Interviewer: What is the target, and where does the binder sit?

Designer: It is a DUF6968 domain-containing protein from Alphaproteobacteria. The site spans helices, a strand and adjoining loops, and the binder is an 89-residue, three-helix miniprotein. All structures and shifts in binding here are computed, not measured.

Interviewer: The target sequence is: MDDRFVIRRTFNVDGQKVGCRFSRPKAEGQSYFCRYEIEWPEGTSSRRVGGVDEVQALLLAMQTAHTDLLIAREHDGRQVTFDNRQSLGLPVANALRDWDPDNTF

The starting binder is: DEKERIKRRVKERLSRYLSLLKRAYKRAKKGDSEKARERRKQLAAAIAKAEKVLEEFEASDDVDEEAEDRAFNLILSALFGSSFFASDQ

What happens with Arg27Tyr in binder helix 1 and Leu43Trp in helix 2?

Designer: Predicted binding is reduced, so the start remains the running best. Arg27 hydrogen-bonds to the target's Asp98 backbone and lies against Trp99, and tyrosine keeps neither contact. Trp43 meets target Ala95 as leucine does. The lost arginine contacts are the likelier cause, though neither change is isolated.

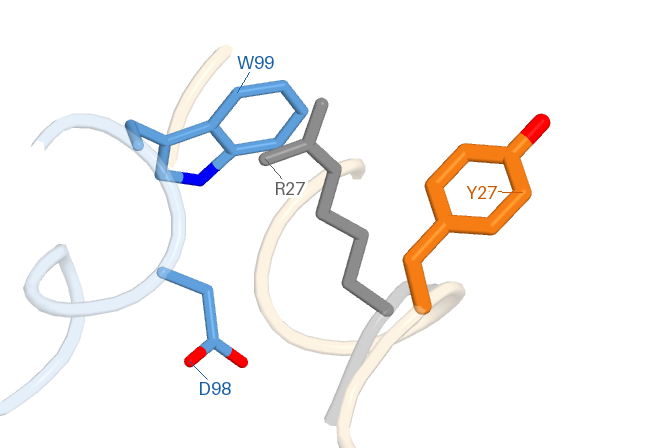
Arg27Tyr beside target Asp98 and Trp99, with the old side chain gray, the new one orange and target residues blue. These views use one predicted model apiece and draw its polar contacts as dashes; the description keeps to bonds found in a majority of the models.

Interviewer: What about Tyr17Lys and Arg27Lys in helix 1, with Ser77Ala in helix 3?

Designer: They are expected to reduce affinity greatly. Tyr17 hydrogen-bonds to target Arg47 and Asp68 and rests on Thr67 and Ile71, while Ser77 has no lasting contact. This design cannot be placed reliably on the target, so its new contacts are unknown.

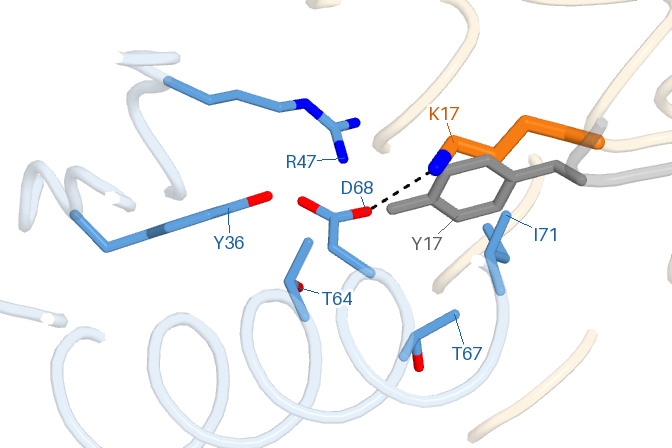
Tyr17Lys near target Arg47, Thr67, Asp68 and Ile71.

Interviewer: And Tyr17Lys with nearby Ser19Ala?

Designer: Predicted binding is again greatly reduced, with no dependable placement. Ser19 only grazes target His75, so suspicion falls on losing the tyrosine, whose ring and hydroxyl supply both packing and hydrogen bonding.

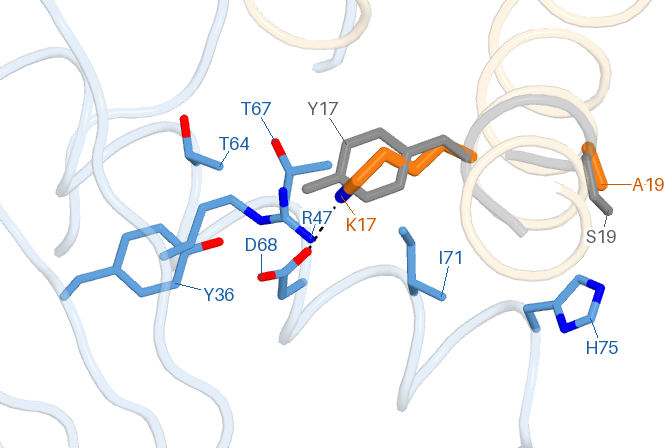
Tyr17Lys and Ser19Ala with target Asp68, Ile71 and His75.

Interviewer: How does Leu79Ile in helix 3 fare?

Designer: Predicted binding is essentially unchanged, and the change is not kept. Leucine brushes target Ala93, Ala95 and Leu96. Isoleucine settles against Ala93, and binder Leu21 reaches target Leu96, without evident benefit.

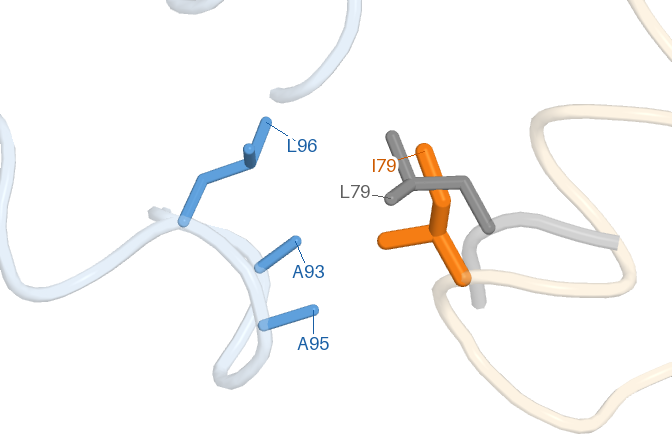
Leu79Ile beside target Ala93, Ala95 and Leu96.

Interviewer: What of its neighbour, with Phe80Ala?

Designer: That is predicted to improve binding, and it becomes the running best. Phenylalanine presses against target Leu60, Gln63 and Ala93, whereas alanine only skims the surface. Binder Gln42 gains a hydrogen bond to target Asn94, and binder Arg13 replaces Phe72 against target Arg47. Removing the bulky ring may let the binder seat better.

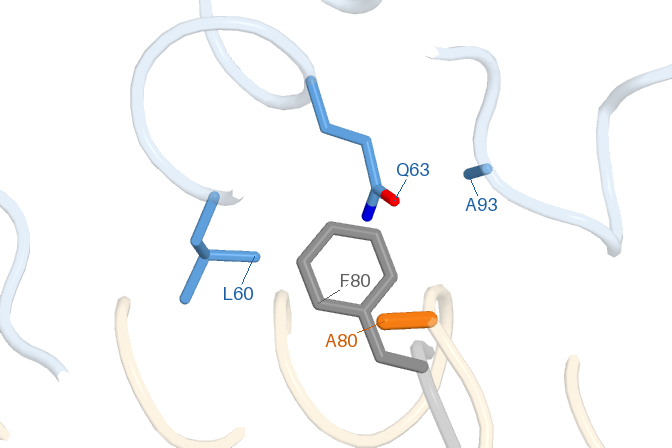
Phe80Ala with target Leu60, Gln63 and Ala93.

Interviewer: Suppose Gln42Glu in helix 2 is added, with Ser82Glu and Phe84Asp in the tail loop?

Designer: The trio is expected to enhance affinity and is carried forward. Glu42 loses the hydrogen bond to target Asn94, Asp84 gives up phenylalanine's contacts with target Gln56 and Leu60, and position 82 has no stable partner either way. Those losses do not explain the gain. Elsewhere, though, binder Leu21 meets target Ala95 and Leu96, and binder Leu20's backbone bonds to target Trp99, which suggests a better fit for helix 1.

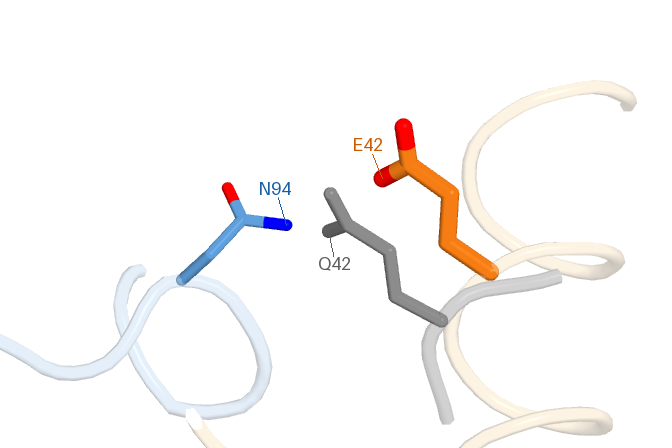
Gln42Glu beside target Asn94, with the old binder laid onto the new pose.

Interviewer: What comes of Leu20Phe in helix 1 with Gln89Tyr at the tail's end?

Designer: The pair is predicted to impair binding. Leu20 nestles among target Leu70, Ile71, Glu74 and Trp99. Phenylalanine trades Leu70 for Leu96, while the binder loses Leu21's packing and Arg23's salt bridge to target Glu74. Position 89 moves from target Ser31 to Gly50.

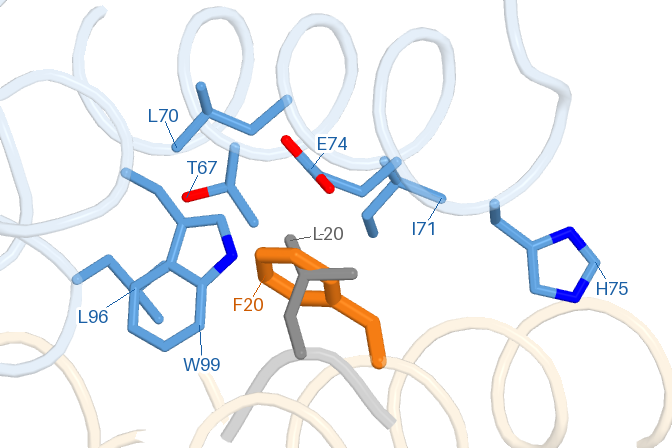
Leu20Phe among target Leu70, Ile71, Glu74, Leu96 and Trp99.

Interviewer: What does Tyr17Lys do alone?

Designer: It is expected to reduce affinity. Lysine forms a salt bridge with target Asp68 and still touches Thr67, but leaves Ile71. Binder Asn73 also loses its hold on target Gly50. Here a charge pair apparently does not make up for the ring.

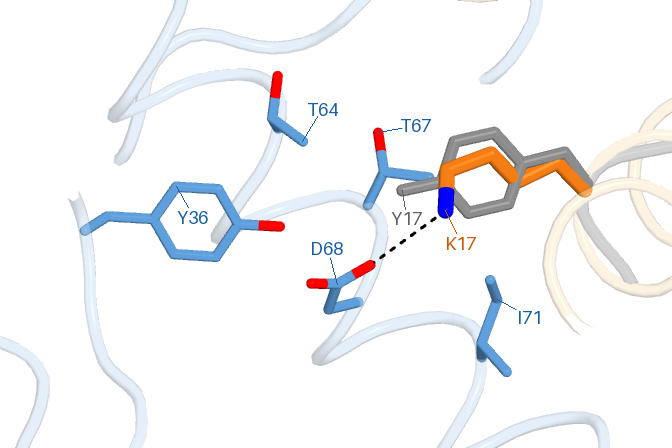
Tyr17Lys with target Thr67, Asp68 and Ile71.

Interviewer: And Leu20Phe alone?

Designer: Predicted binding is reduced. The ring reaches target Leu96, but both the packing and the backbone hydrogen bond with Trp99 disappear. Binder Leu21 again comes off target Ala95 and Leu96, so the larger side chain may hold its neighbour away.

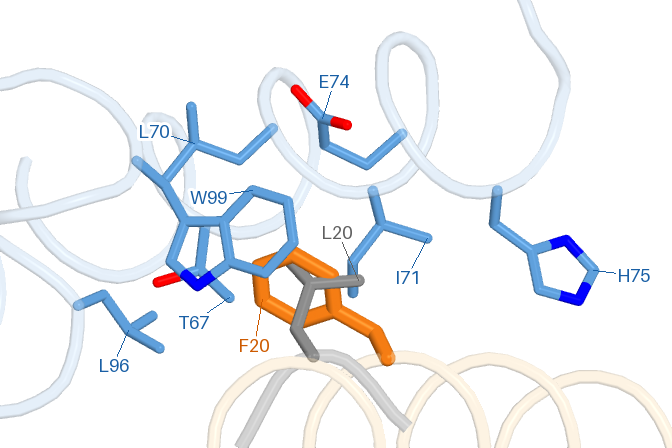
Leu20Phe near target Leu70, Leu96 and Trp99.

Interviewer: How about Arg16Gln, Arg39Ile and Leu79His, in helices 1, 2 and 3 respectively?

Designer: Together they are predicted to impair binding severely. Gln16 stays against target Ile71 and His75 but loses the salt bridge to Asp76. Ile39 loses the salt bridge to target Asp98 and the hydrogen bonds to the Asn94 and Ala95 backbone. His79 still touches Ala95, but its backbone no longer bonds to that stretch. Any of these polar losses could contribute.

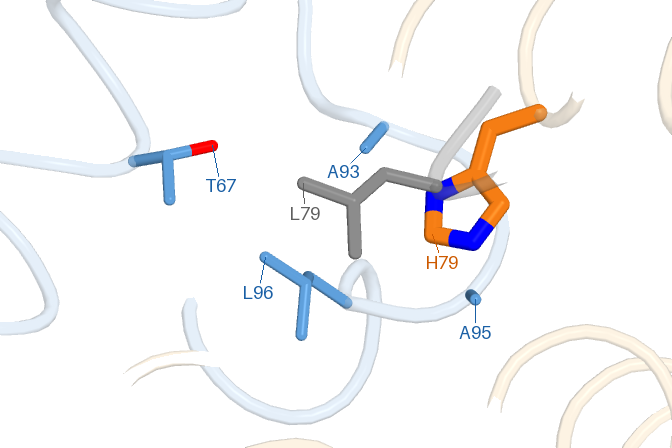
Leu79His beside target Ala93, Ala95 and Leu96.

Interviewer: What if Leu79Ile comes with Arg40Ala in helix 2?

Designer: Predicted binding is improved, and both join the running best. Ile79 keeps the backbone bonds to target Asn94 and Ala95 and adds hydrophobic contact with Leu96. Position 40 has no regular target contact before or after. Since Leu79Ile alone is neutral in the starting binder, the gain may depend on Arg40Ala or on the changes already kept.

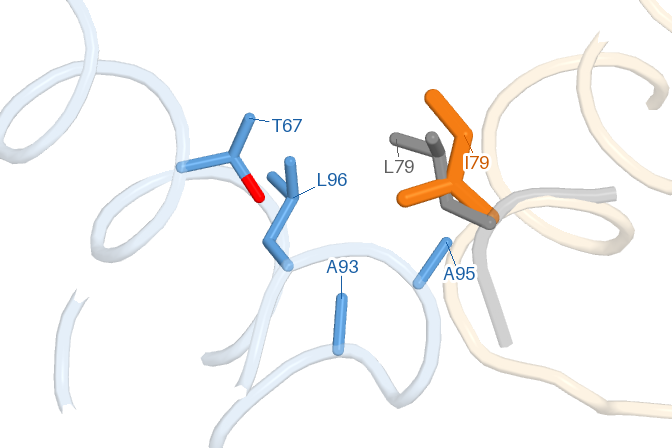
Leu79Ile with target Thr67, Ala93, Ala95 and Leu96.

Interviewer: Where does Tyr17Lys with Arg39Phe lead?

Designer: It is expected to reduce affinity sharply. The design removes tyrosine's contacts with target Asp68 and Ile71, along with arginine's bonds to Asn94, Ala95 and Asp98. No trustworthy arrangement emerges to show what the replacements do.

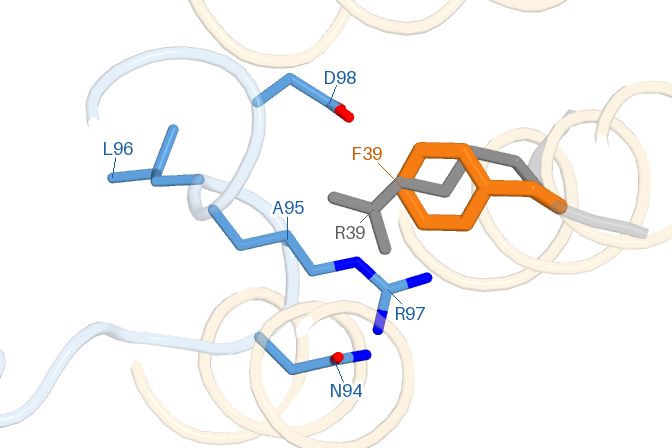
Arg39Phe near target Asn94, Ala95 and Asp98, with the variant laid onto the earlier design's pose.

Interviewer: And Arg39Phe with Arg23Ala in helix 1?

Designer: Predicted binding is greatly reduced. Ala23 still touches target Trp99 but cannot reproduce arginine's hydrogen bond to the Glu74 backbone. Phe39 merely leans on target Ala95. Backbone carbonyls and an aspartate suit a positively charged hydrogen-bond donor, which probably explains why nonpolar contact is a poor substitute.

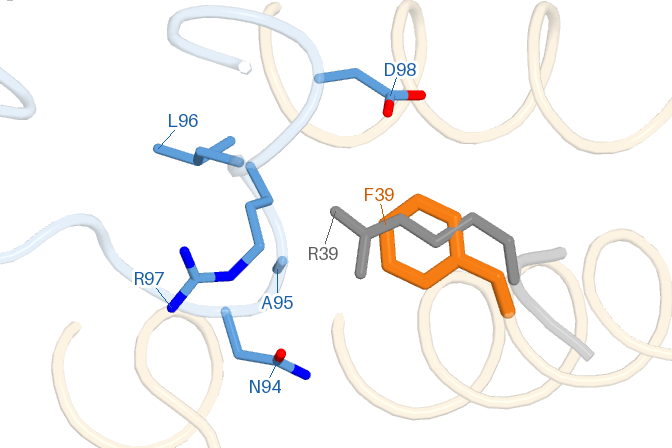
Arg39Phe beside target Asn94, Ala95 and Asp98.

Interviewer: How does Leu20Ile with Ser77Ala compare?

Designer: It is predicted to impair binding strongly. Isoleucine keeps leucine's hydrophobic partners but loses target Glu74 and the backbone bond to Trp99, and binder Leu21 and Ala24 lose contacts too. Ala77 gives up only a faint touch on target Leu60. Branching close to the backbone may fit position 20 poorly, though that change is not isolated.

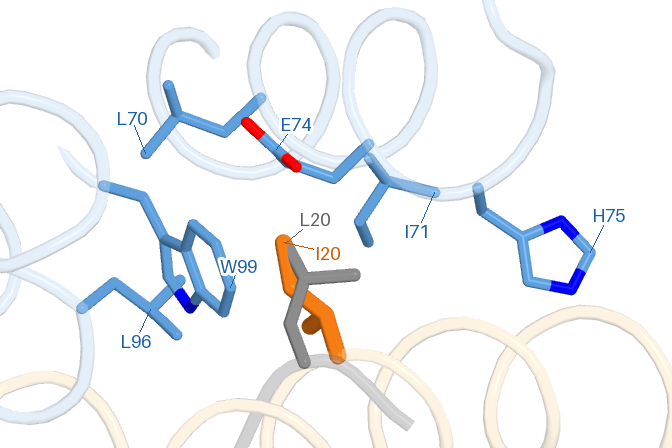
Leu20Ile among target Leu70, Ile71, Glu74 and Trp99.

Interviewer: What about Leu20Phe with Asp69Met in helix 3?

Designer: Expected affinity is much reduced. Phe20 retains leucine's packing partners, but the backbone bond to target Trp99 and binder Leu21's contacts vanish again. Met69 exchanges a salt bridge with target Arg48 for contact with Phe33. Binder Glu66 takes up Arg48, apparently without compensating.

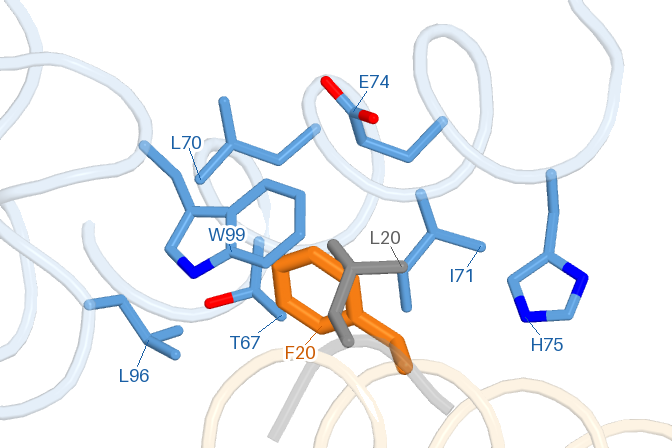
Leu20Phe with target Ile71, Glu74, Leu96 and Trp99.

Interviewer: And the adjacent changes Leu20Gly and Leu21Phe?

Designer: They are predicted to impair binding greatly. Glycine, lacking a side chain, scarcely reaches target Ile71 and Trp99, while Phe21 keeps target Leu96 but not Ala95. The binder shifts, and its Arg39 loses the bond to target Asn94. The bigger neighbour seemingly cannot fill the vacated space.

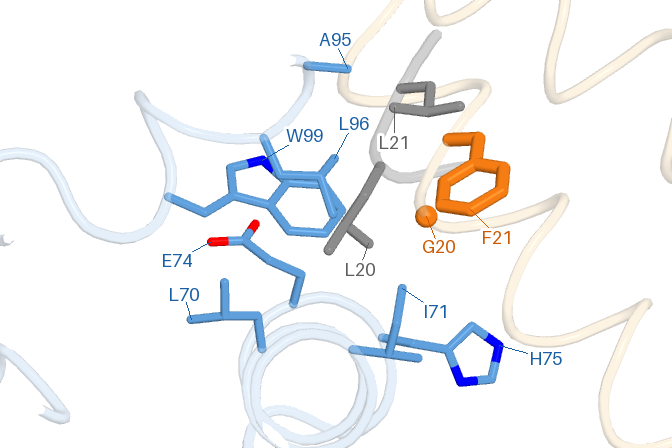
Leu20Gly and Leu21Phe near target Ile71, Ala95, Leu96 and Trp99.

Interviewer: What happens when Tyr17Lys is paired with Phe72Gln in helix 3?

Designer: The pair is expected to enhance affinity and becomes the running best. Lys17 loses tyrosine's hydrogen bond to target Asp68 but lies along Thr67 and Ile71, presumably using its hydrocarbon stem. Binder Ala80 gains target Ala93. Neither residue at position 72 steadily touches the target, so the contacts do not really explain the contrast with Tyr17Lys alone. Lysine's effect seems to depend on the rest of the binder.

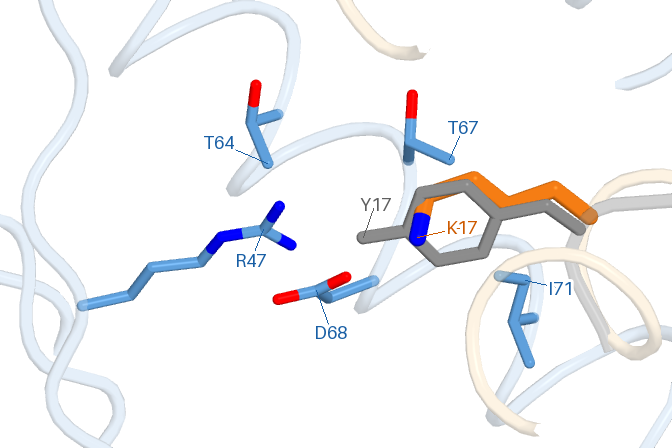
Tyr17Lys beside target Thr67, Asp68 and Ile71.

Interviewer: And Phe85Ser in the tail loop?

Designer: Predicted binding is greatly reduced. Phe85 only brushes target Val52 and Gln56, and serine makes no lasting contact, which seems too small a loss to explain it. Binder Asn73 also lets go of target Gly50, so the ring may help position the binder indirectly.

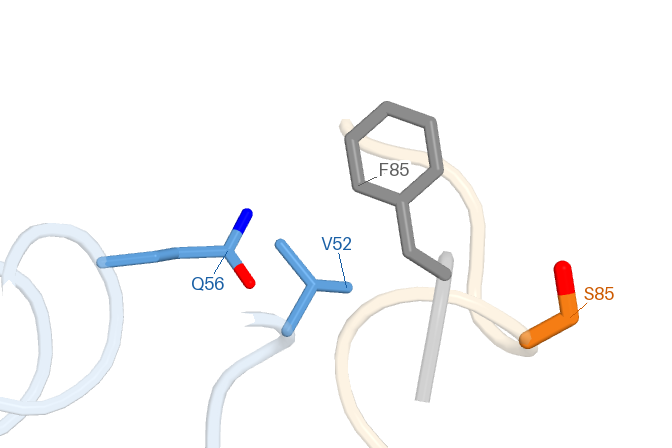
Phe85Ser near target Val52 and Gln56.

Interviewer: Which design is best overall?

Designer: The one carrying Tyr17Lys, Arg40Ala, Gln42Glu, Phe72Gln, Leu79Ile, Phe80Ala, Ser82Glu and Phe84Asp. Its predicted binding is greatly improved over the start, and its interface is modelled with confidence.

Its sequence is: DEKERIKRRVKERLSRKLSLLKRAYKRAKKGDSEKARERAKELAAAIAKAEKVLEEFEASDDVDEEAEDRAQNLILSAIAGESDFASDQ

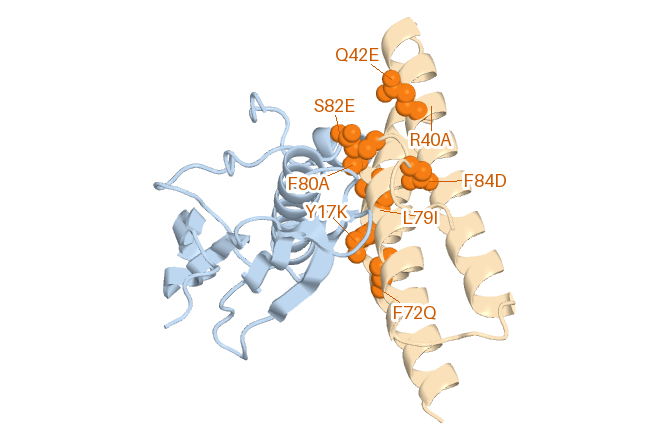
The whole final complex, with the target pale blue, the binder pale orange and side chains that differ from the start as orange spheres.

Interviewer: So what does this target want from a binder?

Designer: The predictions favor leucine at binder position 20, fitted among target Leu70, Ile71, Leu96 and Trp99, with binder Leu21 alongside on Ala95 and Leu96. Around that hydrophobic centre they favor arginines: binder Arg16 pairs with target Asp76, Arg23 bonds to the target's Glu74 backbone, Arg27 covers target Trp99, and Arg39 engages target Asp98 and the Asn94 backbone. The evidence for those arginines comes from combined changes.

On helix 3, they favor a small residue at 80 and an aliphatic one at 79, where the backbone bonds directly to target Asn94 and Ala95. Binder Asp69 and Asn73 supply polar links to the target strand at Arg48 and Gly50. Position 17 appears to need a side chain that packs against target Ile71, and lysine is favored only in the design that also carries Gln72.

The predictions argue against enlarging, reshaping or removing the side chain at 20, putting nonpolar residues at 39, keeping phenylalanine at 80, or swapping Phe85 for serine just because its contacts look slight.